# Side-chain changes in an antibody Fv against a CARDB-domain protein

A surface that mixes nonpolar and charged groups poses a double problem: a binder must shield the former from water without leaving the latter stripped of polar partners. The site considered here combines strands bearing valine, alanine and tyrosine with several acidic residues and some arginine. It belongs to an intracellular proteinase inhibitor related protein from Natronoarchaeaceae, which contains a CARDB domain. All structures and binding effects described here are computed, and none has been measured.

Target sequence, possibly a single domain of the protein: MSLEPALSATIDRDVTFRLTVTNAGSTPVELTFRDGRRADIVVYGATTDEECWRWSDGKLFTQAIERVTLAPGDQFEREYVWSDPPSGEYVAVAALTADEDVTARVAVTI

Starting Fv: VH: EVQLLESGGGLVQPGGSLRLSCAASGFLSKAYAISWVRQAPGKGLEWVSAILDVFDSTYYADSVKGRFTISRDNSKNTLYLQMNSLRAEDTAVYYCARTGSVLNLGLALWGRGTLVTVSS VL: QSVLTQPPSVSAAPGQKVTISCSGSSSNIGRYDVSWYQQLPGTAPKLLIYDNNKRPSGIPDRFSGSKSGTSATLGITGLQTGDEADYYCGTSGNSSDYTVFGGGTKLTVL

Predicted starting complex, target first:
Amino acid sequence: MSLEPALSATIDRDVTFRLTVTNAGSTPVELTFRDGRRADIVVYGATTDEECWRWSDGKLFTQAIERVTLAPGDQFEREYVWSDPPSGEYVAVAALTADEDVTARVAVTI
Amino acid sequence: EVQLLESGGGLVQPGGSLRLSCAASGFLSKAYAISWVRQAPGKGLEWVSAILDVFDSTYYADSVKGRFTISRDNSKNTLYLQMNSLRAEDTAVYYCARTGSVLNLGLALWGRGTLVTVSS
Amino acid sequence: QSVLTQPPSVSAAPGQKVTISCSGSSSNIGRYDVSWYQQLPGTAPKLLIYDNNKRPSGIPDRFSGSKSGTSATLGITGLQTGDEADYYCGTSGNSSDYTVFGGGTKLTVL
């Protein structure tokens, strides 16, 4: 499977995470999402390895299965905002909530 | 310091099943990726399976998909590999290995391995 | 069969320098970080290098790593007889599509 994930962070007052998953192959890929999150992101302290923030925390999602087709070169994209984060060093980990298990990580200094 | 110890290896006939365990001497965080890596006699390292439990994510090499199942019991600090429909080419020393940290994605911690022999 | 290509063997005298190459493609080394492992006879592998060029604590600075394009290199200076081992490159990427080791390189110190 030729799915290529990437995760980036833009630091302003808040931190905006952008997850992209690209079909880098030559044939269409069908993504089968297990729930309404479609993707999720968790932030860990870089030196403690302890969970600091999870986007899905306190949110409700459908349990409906959903399928989306990515043509060659197309991307699945999501943005997540971590509001008012404490100063520190962190690693964000993001993944699709799909049968197609891909993950991406980015280090962030705030 | 966290240490990893594999167990459950042994002699089994083709078509048989075996469950490997990897016990940790300390806390296993869901932030780490934990892998099974095997080495056939006289051969190189072959990645087999990994778990990143934070997203219910499991990964398998094509050679074992549908036959092997990786799982983790964090209450017991133990990783498992259920191996079904075993074949002669599955004969190897099986290591469990963990990434070093959320930043160090190299396999920094290794157990000593457990030998699986598939032979009639 | 390995998608990461290493020379099957290298050799040098004590005190000399060797390099071990690892050749991949744009879908692996060109996209993901490289790690290197040492396996002394009869022992489990040991991490020497992660993130292309970083040493874990306790690894002497005579071990070095680099990556350029789709290739990676392990360098060992001041060779010692205790460095005689098999050496493996690998990817430590976050993609569910890919985790591989190179075929290994036997280092002989003569």

Numbering is sequential along each chain. H: and L: mark the binder's heavy and light chains, and residues without a prefix belong to the target. Each round modifies the parent sequence, meaning the best design so far, and is compared with it.

In the starting model, H:Val54 and H:Phe55 of CDR-H2 cover the strand surface around Val42. From CDR-H3, H:Val102 and H:Leu103 meet Val91, while L:Arg31 of CDR-L1 forms a salt bridge with Glu4.

## Round 1: H:p.Ser101Arg

With H:p.Ser101Arg, predicted binding is much weaker. The CDR-H3 serine only grazes Asp49, and the arginine variant cannot be placed reliably on the target. Although arginine complements aspartate in charge, its bulk may be hard to accommodate here.

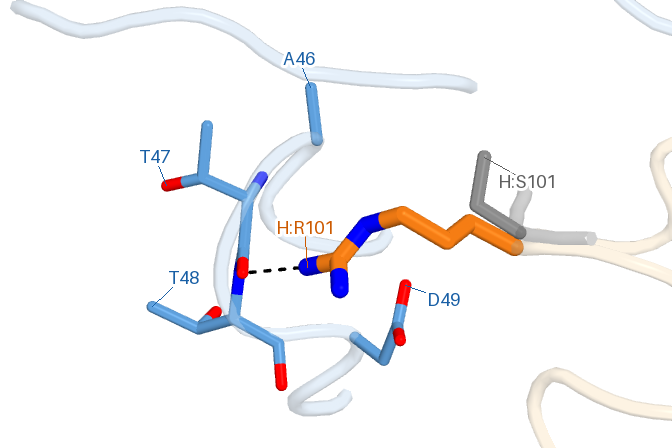
H:p.Ser101Arg near Ala46 to Asp49, with the old side chain in gray, the new one in orange and target residues in blue. Throughout, dashed lines are the polar contacts of just the one model drawn; the text counts only contacts that most of the models share.

## Round 2: H:p.Leu52Gly, H:p.Leu105Thr and L:p.Ser96Arg

The modelled interface deteriorates sharply under these changes. In the parent, H:Leu52 lightly contacts Val93, Thr103 and Arg105, H:Leu105 rests against Arg105, and L:Ser96 skims Asp101. The variant has no dependable binding geometry. Trimming both leucines may remove useful nonpolar surface, but their effect cannot be separated from that of the arginine.

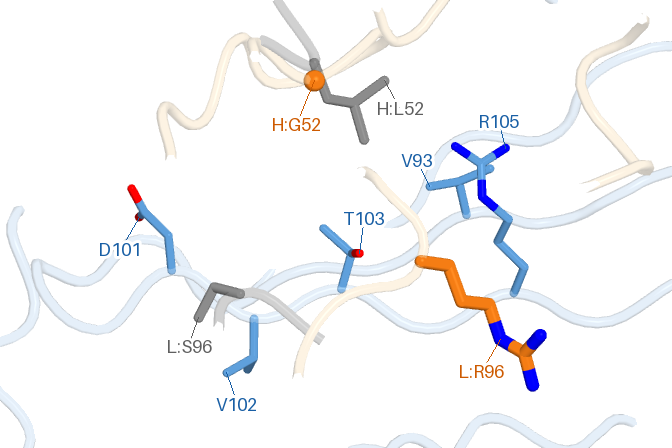
L:p.Ser96Arg and H:p.Leu52Gly overlaid on the parent's pose, near Val93, Asp101, Thr103 and Arg105.

## Round 3: H:p.Ala31Tyr

The H:p.Ala31Tyr variant is expected to be a far weaker binder. The CDR-H1 alanine lies against Tyr44, whereas the tyrosine variant finds no convincing placement. A space that suits a methyl group is probably too tight for an aromatic ring.

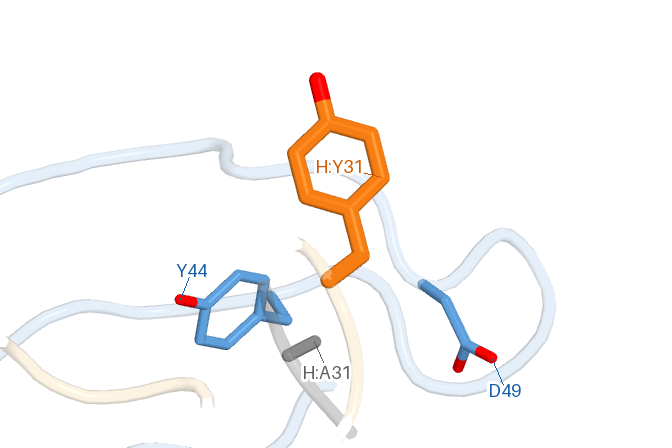
H:p.Ala31Tyr overlaid on the parent's pose, beside Tyr44 and Asp49.

## Round 4: H:p.Leu105Tyr, L:p.Tyr32Asp and L:p.Asn94Glu

Predicted binding is much weaker for this combination. Beforehand, H:Leu105 leans on Arg105, L:Tyr32 brushes Pro5, and L:Asn94 has no persistent partner. Afterwards, the arrangement of the complex is uncertain. Either the larger ring or the added negative charge facing an acidic site could be responsible.

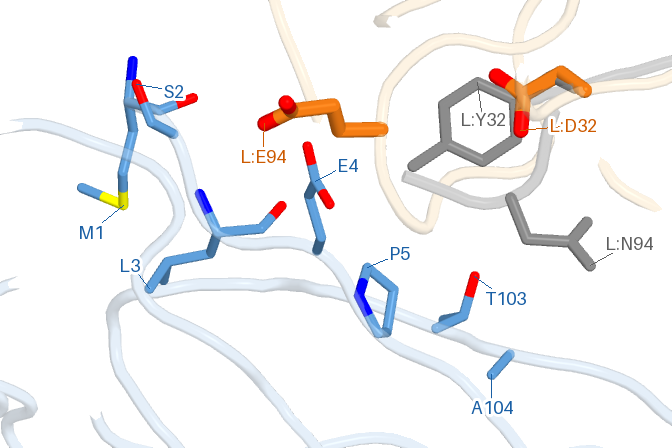
L:p.Asn94Glu and L:p.Tyr32Asp overlaid on the parent's pose, with Met1 to Pro5, Thr103 and Ala104.

## Round 5: H:p.Tyr32Ile

The modelled interface deteriorates with H:p.Tyr32Ile. The CDR-H1 tyrosine lies against Asp49 and hydrogen-bonds to it, while isoleucine keeps no lasting contact with the target. L:Arg31 also loses its hydrogen bond to the Pro5 backbone, suggesting that the disturbance extends beyond this loop.

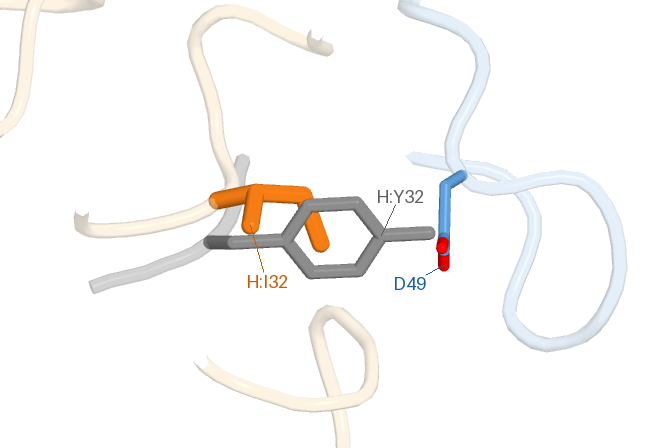
H:p.Tyr32Ile shown with Asp49.

## Round 6: H:p.Tyr32Asp, H:p.Ser101Gly and L:p.Tyr32Asp

Together, these changes give weaker predicted binding. H:Asp32 replaces the hydrogen bond to Asp49 with a nearby like charge, a plausible source of repulsion. H:Gly101 grazes Asp49 as the serine does, L:Asp32 gives up the light touch on Pro5, and the bond from L:Arg31 to Pro5 again disappears. The share of each change is unresolved.

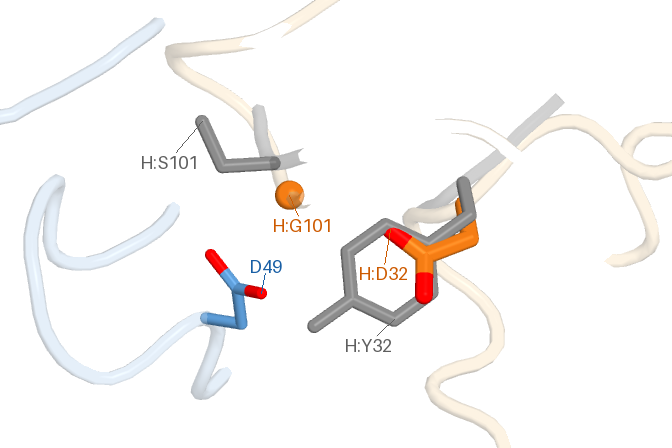
H:p.Tyr32Asp and H:p.Ser101Gly beside Asp49.

## Round 7: H:p.Ser29Ala, H:p.Tyr59Arg and L:p.Tyr32Ser

This variant is expected to be a much weaker binder. The parent's H:Tyr59 sits against Asp101, while H:Ser29 and L:Tyr32 make marginal contact with Asp49 and Pro5, respectively. No trustworthy complex emerges for the variant. Losing the ring at H:59 may matter, but that change is not tested alone.

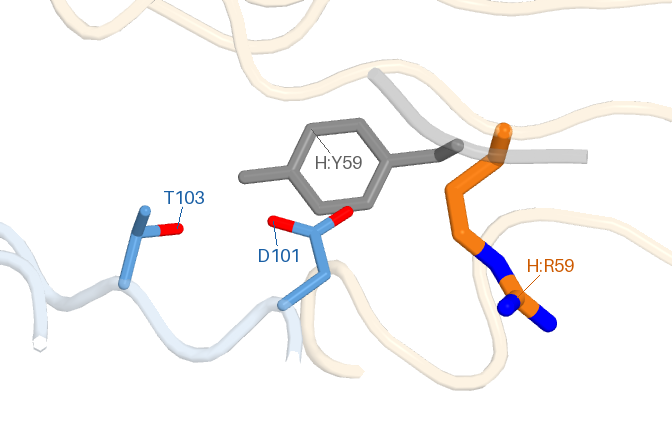
H:p.Tyr59Arg near Asp101 and Thr103.

## Round 8: H:p.Tyr32Leu

With H:p.Tyr32Leu, the modelled interface improves, and the variant becomes the parent sequence. Leucine only brushes Asp49 and cannot make the tyrosine's hydrogen bond, so the contacts do not explain the gain. That bond is evidently dispensable, and its loss alone cannot account for the isoleucine result. Leucine, which branches farther from the backbone than isoleucine, may fit the loop better.

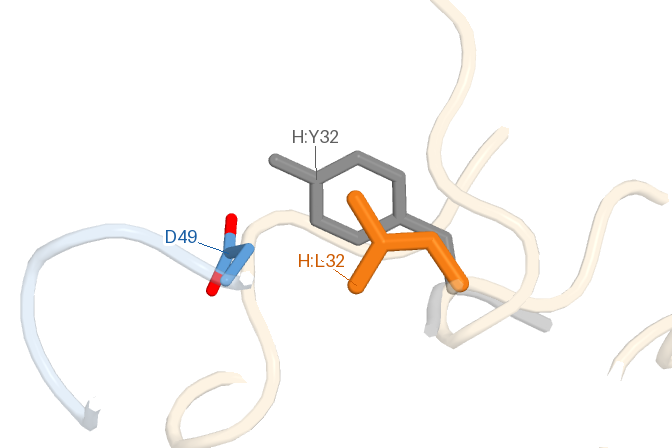
H:p.Tyr32Leu shown with Asp49.

## Round 9: L:p.Tyr32Arg

Predicted binding is weaker after L:p.Tyr32Arg. Neither side chain at this CDR-L1 position engages the target consistently. In CDR-L3, however, L:Asn94 comes to rest against Arg105, and L:Asp97 loses the salt bridge it makes with that arginine in the current parent. The cost therefore appears to be indirect.

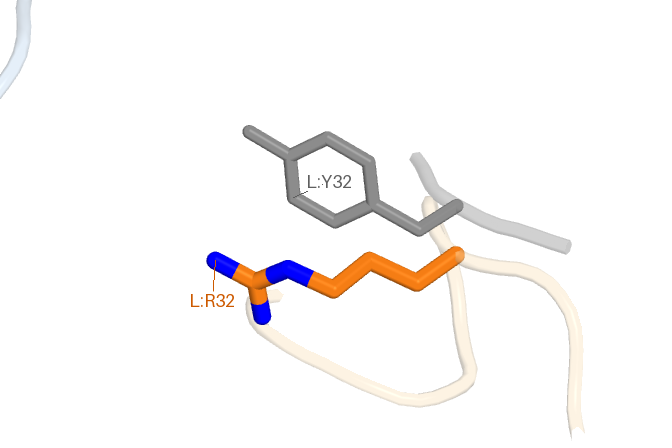
L:p.Tyr32Arg, with no target residue close enough to be drawn.

## Round 10: H:p.Val54Glu, H:p.Leu103Tyr and L:p.Asn94Asp

These changes cause the modelled interface to deteriorate severely. In the parent, H:Val54 covers Val42 and Tyr44, H:Leu103 meets Ala46 and Val91, and L:Asn94 has no regular contact. The variant cannot be positioned with confidence. Burying a carboxylate against nonpolar residues is usually costly, and the tyrosine may add crowding, though neither effect is isolated.

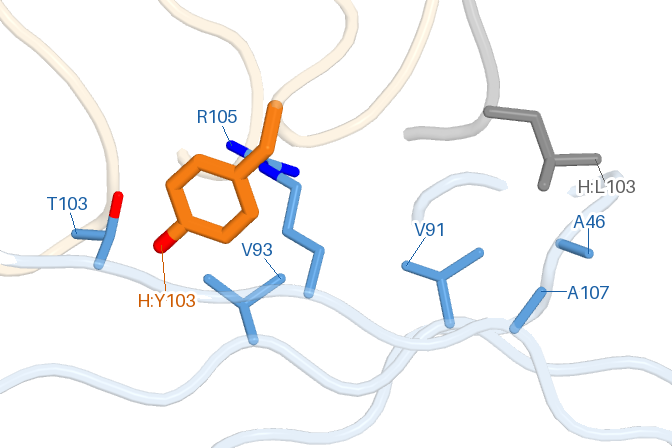
H:p.Leu103Tyr overlaid on the parent's pose, near Ala46, Val91, Val93 and Arg105.

## Round 11: H:p.Leu52Lys, H:p.Ser57Arg and H:p.Leu105Ile

The resulting Fv is expected to be a weaker binder. H:Lys52 and H:Arg57 both form salt bridges with Asp101, replacing faint contacts with Thr103 and Arg105 (H:Leu52) and with Asp101 (H:Ser57). H:Arg57 also hydrogen-bonds to the backbone of Leu96, Ala98 and Glu100, while H:Ile105 preserves the contact with Arg105.

Elsewhere, H:Tyr59 gains a hydrogen bond to Asp101, and L:Arg31 gains one to the Leu3 backbone but no longer lies against Glu4. The new polar interactions may fail to repay the cost of removing water from charged groups.

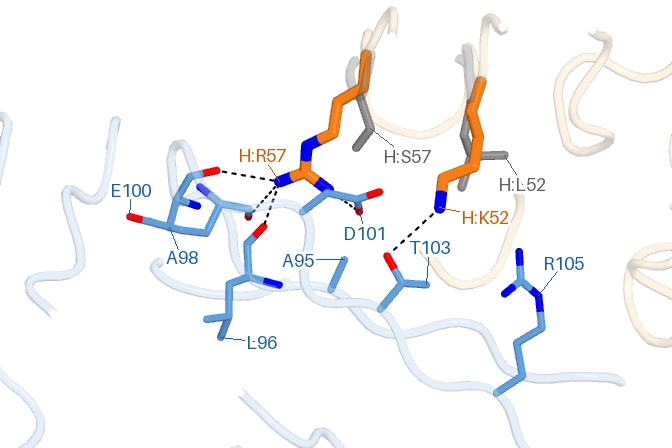
H:p.Ser57Arg and H:p.Leu52Lys with Leu96, Ala98, Glu100 and Asp101.

## Round 12: H:p.Ser57Ile

H:p.Ser57Ile makes predicted binding stronger and is carried forward. Where the CDR-H2 serine just reaches Asp101, isoleucine settles against it. In CDR-H1, H:Phe27 and H:Ser29 also come into close contact with Glu50 and Asp49, respectively. The larger side chain probably improves the fit, which suggests that an acidic residue can be usefully contacted without an opposite charge.

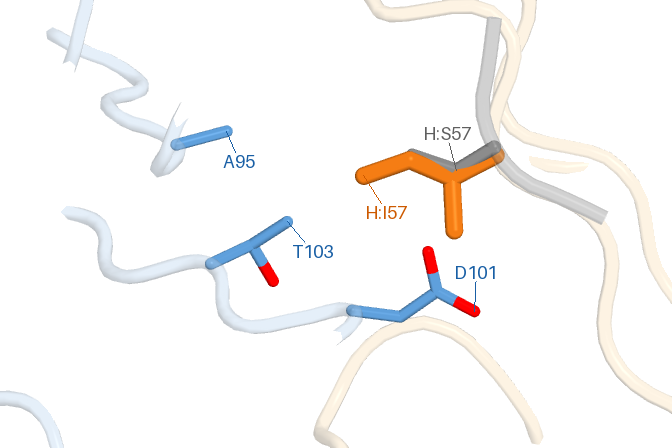
H:p.Ser57Ile near Ala95, Asp101 and Thr103.

## Round 13: L:p.Tyr32Arg

Applied to the new parent, L:p.Tyr32Arg causes the modelled interface to deteriorate. As before, neither tyrosine nor arginine holds a contact with the target. L:Asp97 loses both its salt bridge with Arg105 and its hydrogen bond to Thr103, again pointing to an indirect effect on CDR-L3.

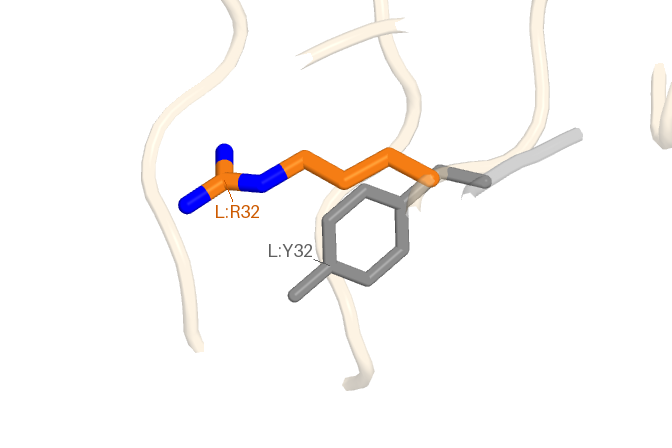
L:p.Tyr32Arg, with no target residue within drawing range.

## Round 14: H:p.Lys30Pro, H:p.Ala31Gly and H:p.Thr58Lys

This variant is expected to be a stronger binder, and all three changes enter the parent sequence. H:Gly31 trades the alanine's side-chain contact with Tyr44 for a hydrogen bond from its own backbone. Like their predecessors, H:Pro30 and H:Lys58 only skim Tyr44 and Asp101, respectively.

H:Val102 gains a backbone hydrogen bond to Arg105, while H:Leu32 eases away from Asp49, and H:Val102 and H:Leu103 from Ala46. Proline and glycine may reshape CDR-H1 for a closer approach, but the gain belongs to the set as a whole.

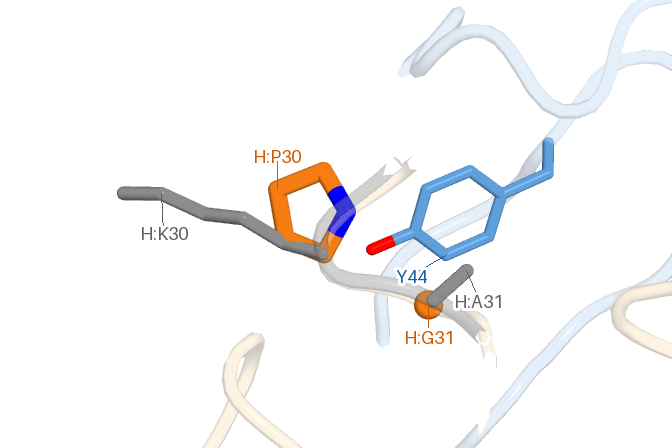
H:p.Ala31Gly and H:p.Lys30Pro beside Tyr44.

## Round 15: L:p.Tyr32Arg

On this background, L:p.Tyr32Arg leaves predicted binding essentially unchanged, and the parent is retained. Arginine now forms a salt bridge with Glu4, where tyrosine has no stable contact. No loss at L:Asp97 appears, which may explain why the earlier penalty is absent, but the new ion pair brings no net benefit.

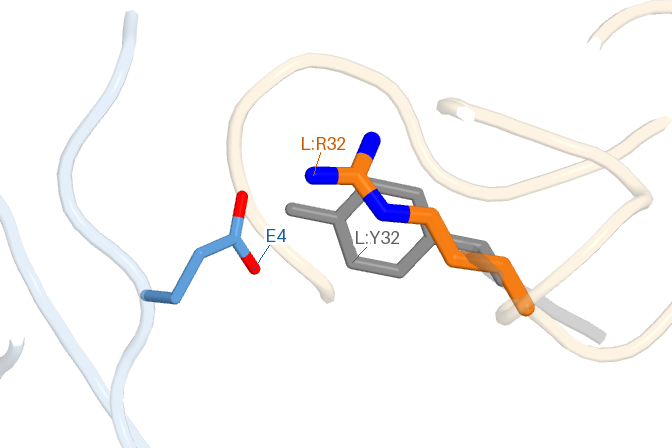
L:p.Tyr32Arg shown with Glu4.

## The resulting design and the preferences of the site

The best design is that of round 14, which carries H:p.Lys30Pro, H:p.Ala31Gly, H:p.Tyr32Leu, H:p.Ser57Ile and H:p.Thr58Lys. Its interface is modelled with confidence, and its predicted binding is much stronger than that of the starting Fv.

Final sequence: VH: EVQLLESGGGLVQPGGSLRLSCAASGFLSPGLAISWVRQAPGKGLEWVSAILDVFDIKYYADSVKGRFTISRDNSKNTLYLQMNSLRAEDTAVYYCARTGSVLNLGLALWGRGTLVTVSS VL: QSVLTQPPSVSAAPGQKVTISCSGSSSNIGRYDVSWYQQLPGTAPKLLIYDNNKRPSGIPDRFSGSKSGTSATLGITGLQTGDEADYYCGTSGNSSDYTVFGGGTKLTVL

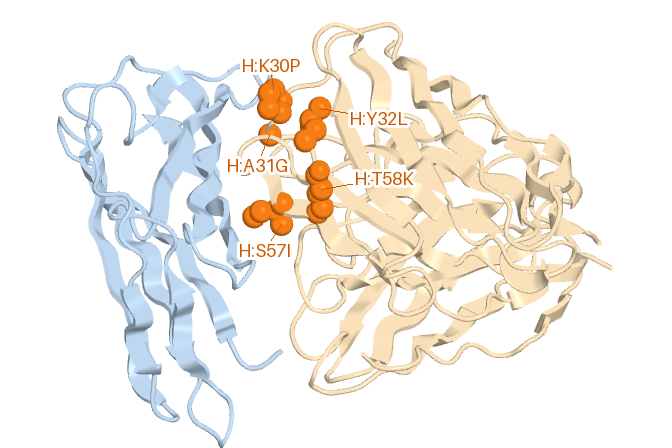
The final complex, with the target in pale blue, the binder in pale orange and side chains that differ from the start as orange spheres.

The predictions favor a nonpolar core: H:Val54 against Val42 and Tyr44, H:Phe55 across Asp40, Val42 and Val93 to Ala95, and H:Val102 and H:Leu103 against Val91, with H:Leu105 beside Arg105. These residues are inherited from the start, and their individual contributions are untested. Around them, the models favor isoleucine at H:57 alongside H:Tyr59 at Asp101, leucine at H:32, and a small residue at H:31, where glycine accompanies H:Pro30.

The main polar anchors are backbone hydrogen bonds from H:Gly31 to Tyr44 and from H:Val102 to Asp49 and Arg105. H:Ser29 bonds to the Asp49 backbone, and salt bridges join L:Arg31 to Glu4 and L:Asp97 to Arg105.

The predictions argue against tyrosine at H:31, arginine at H:101, isoleucine at H:32 and changes that dislodge L:Asp97. On the weaker evidence of combined changes, they also discourage acids at H:32 and H:54. Despite the acidity of the site, they favor close fit over additional salt bridges.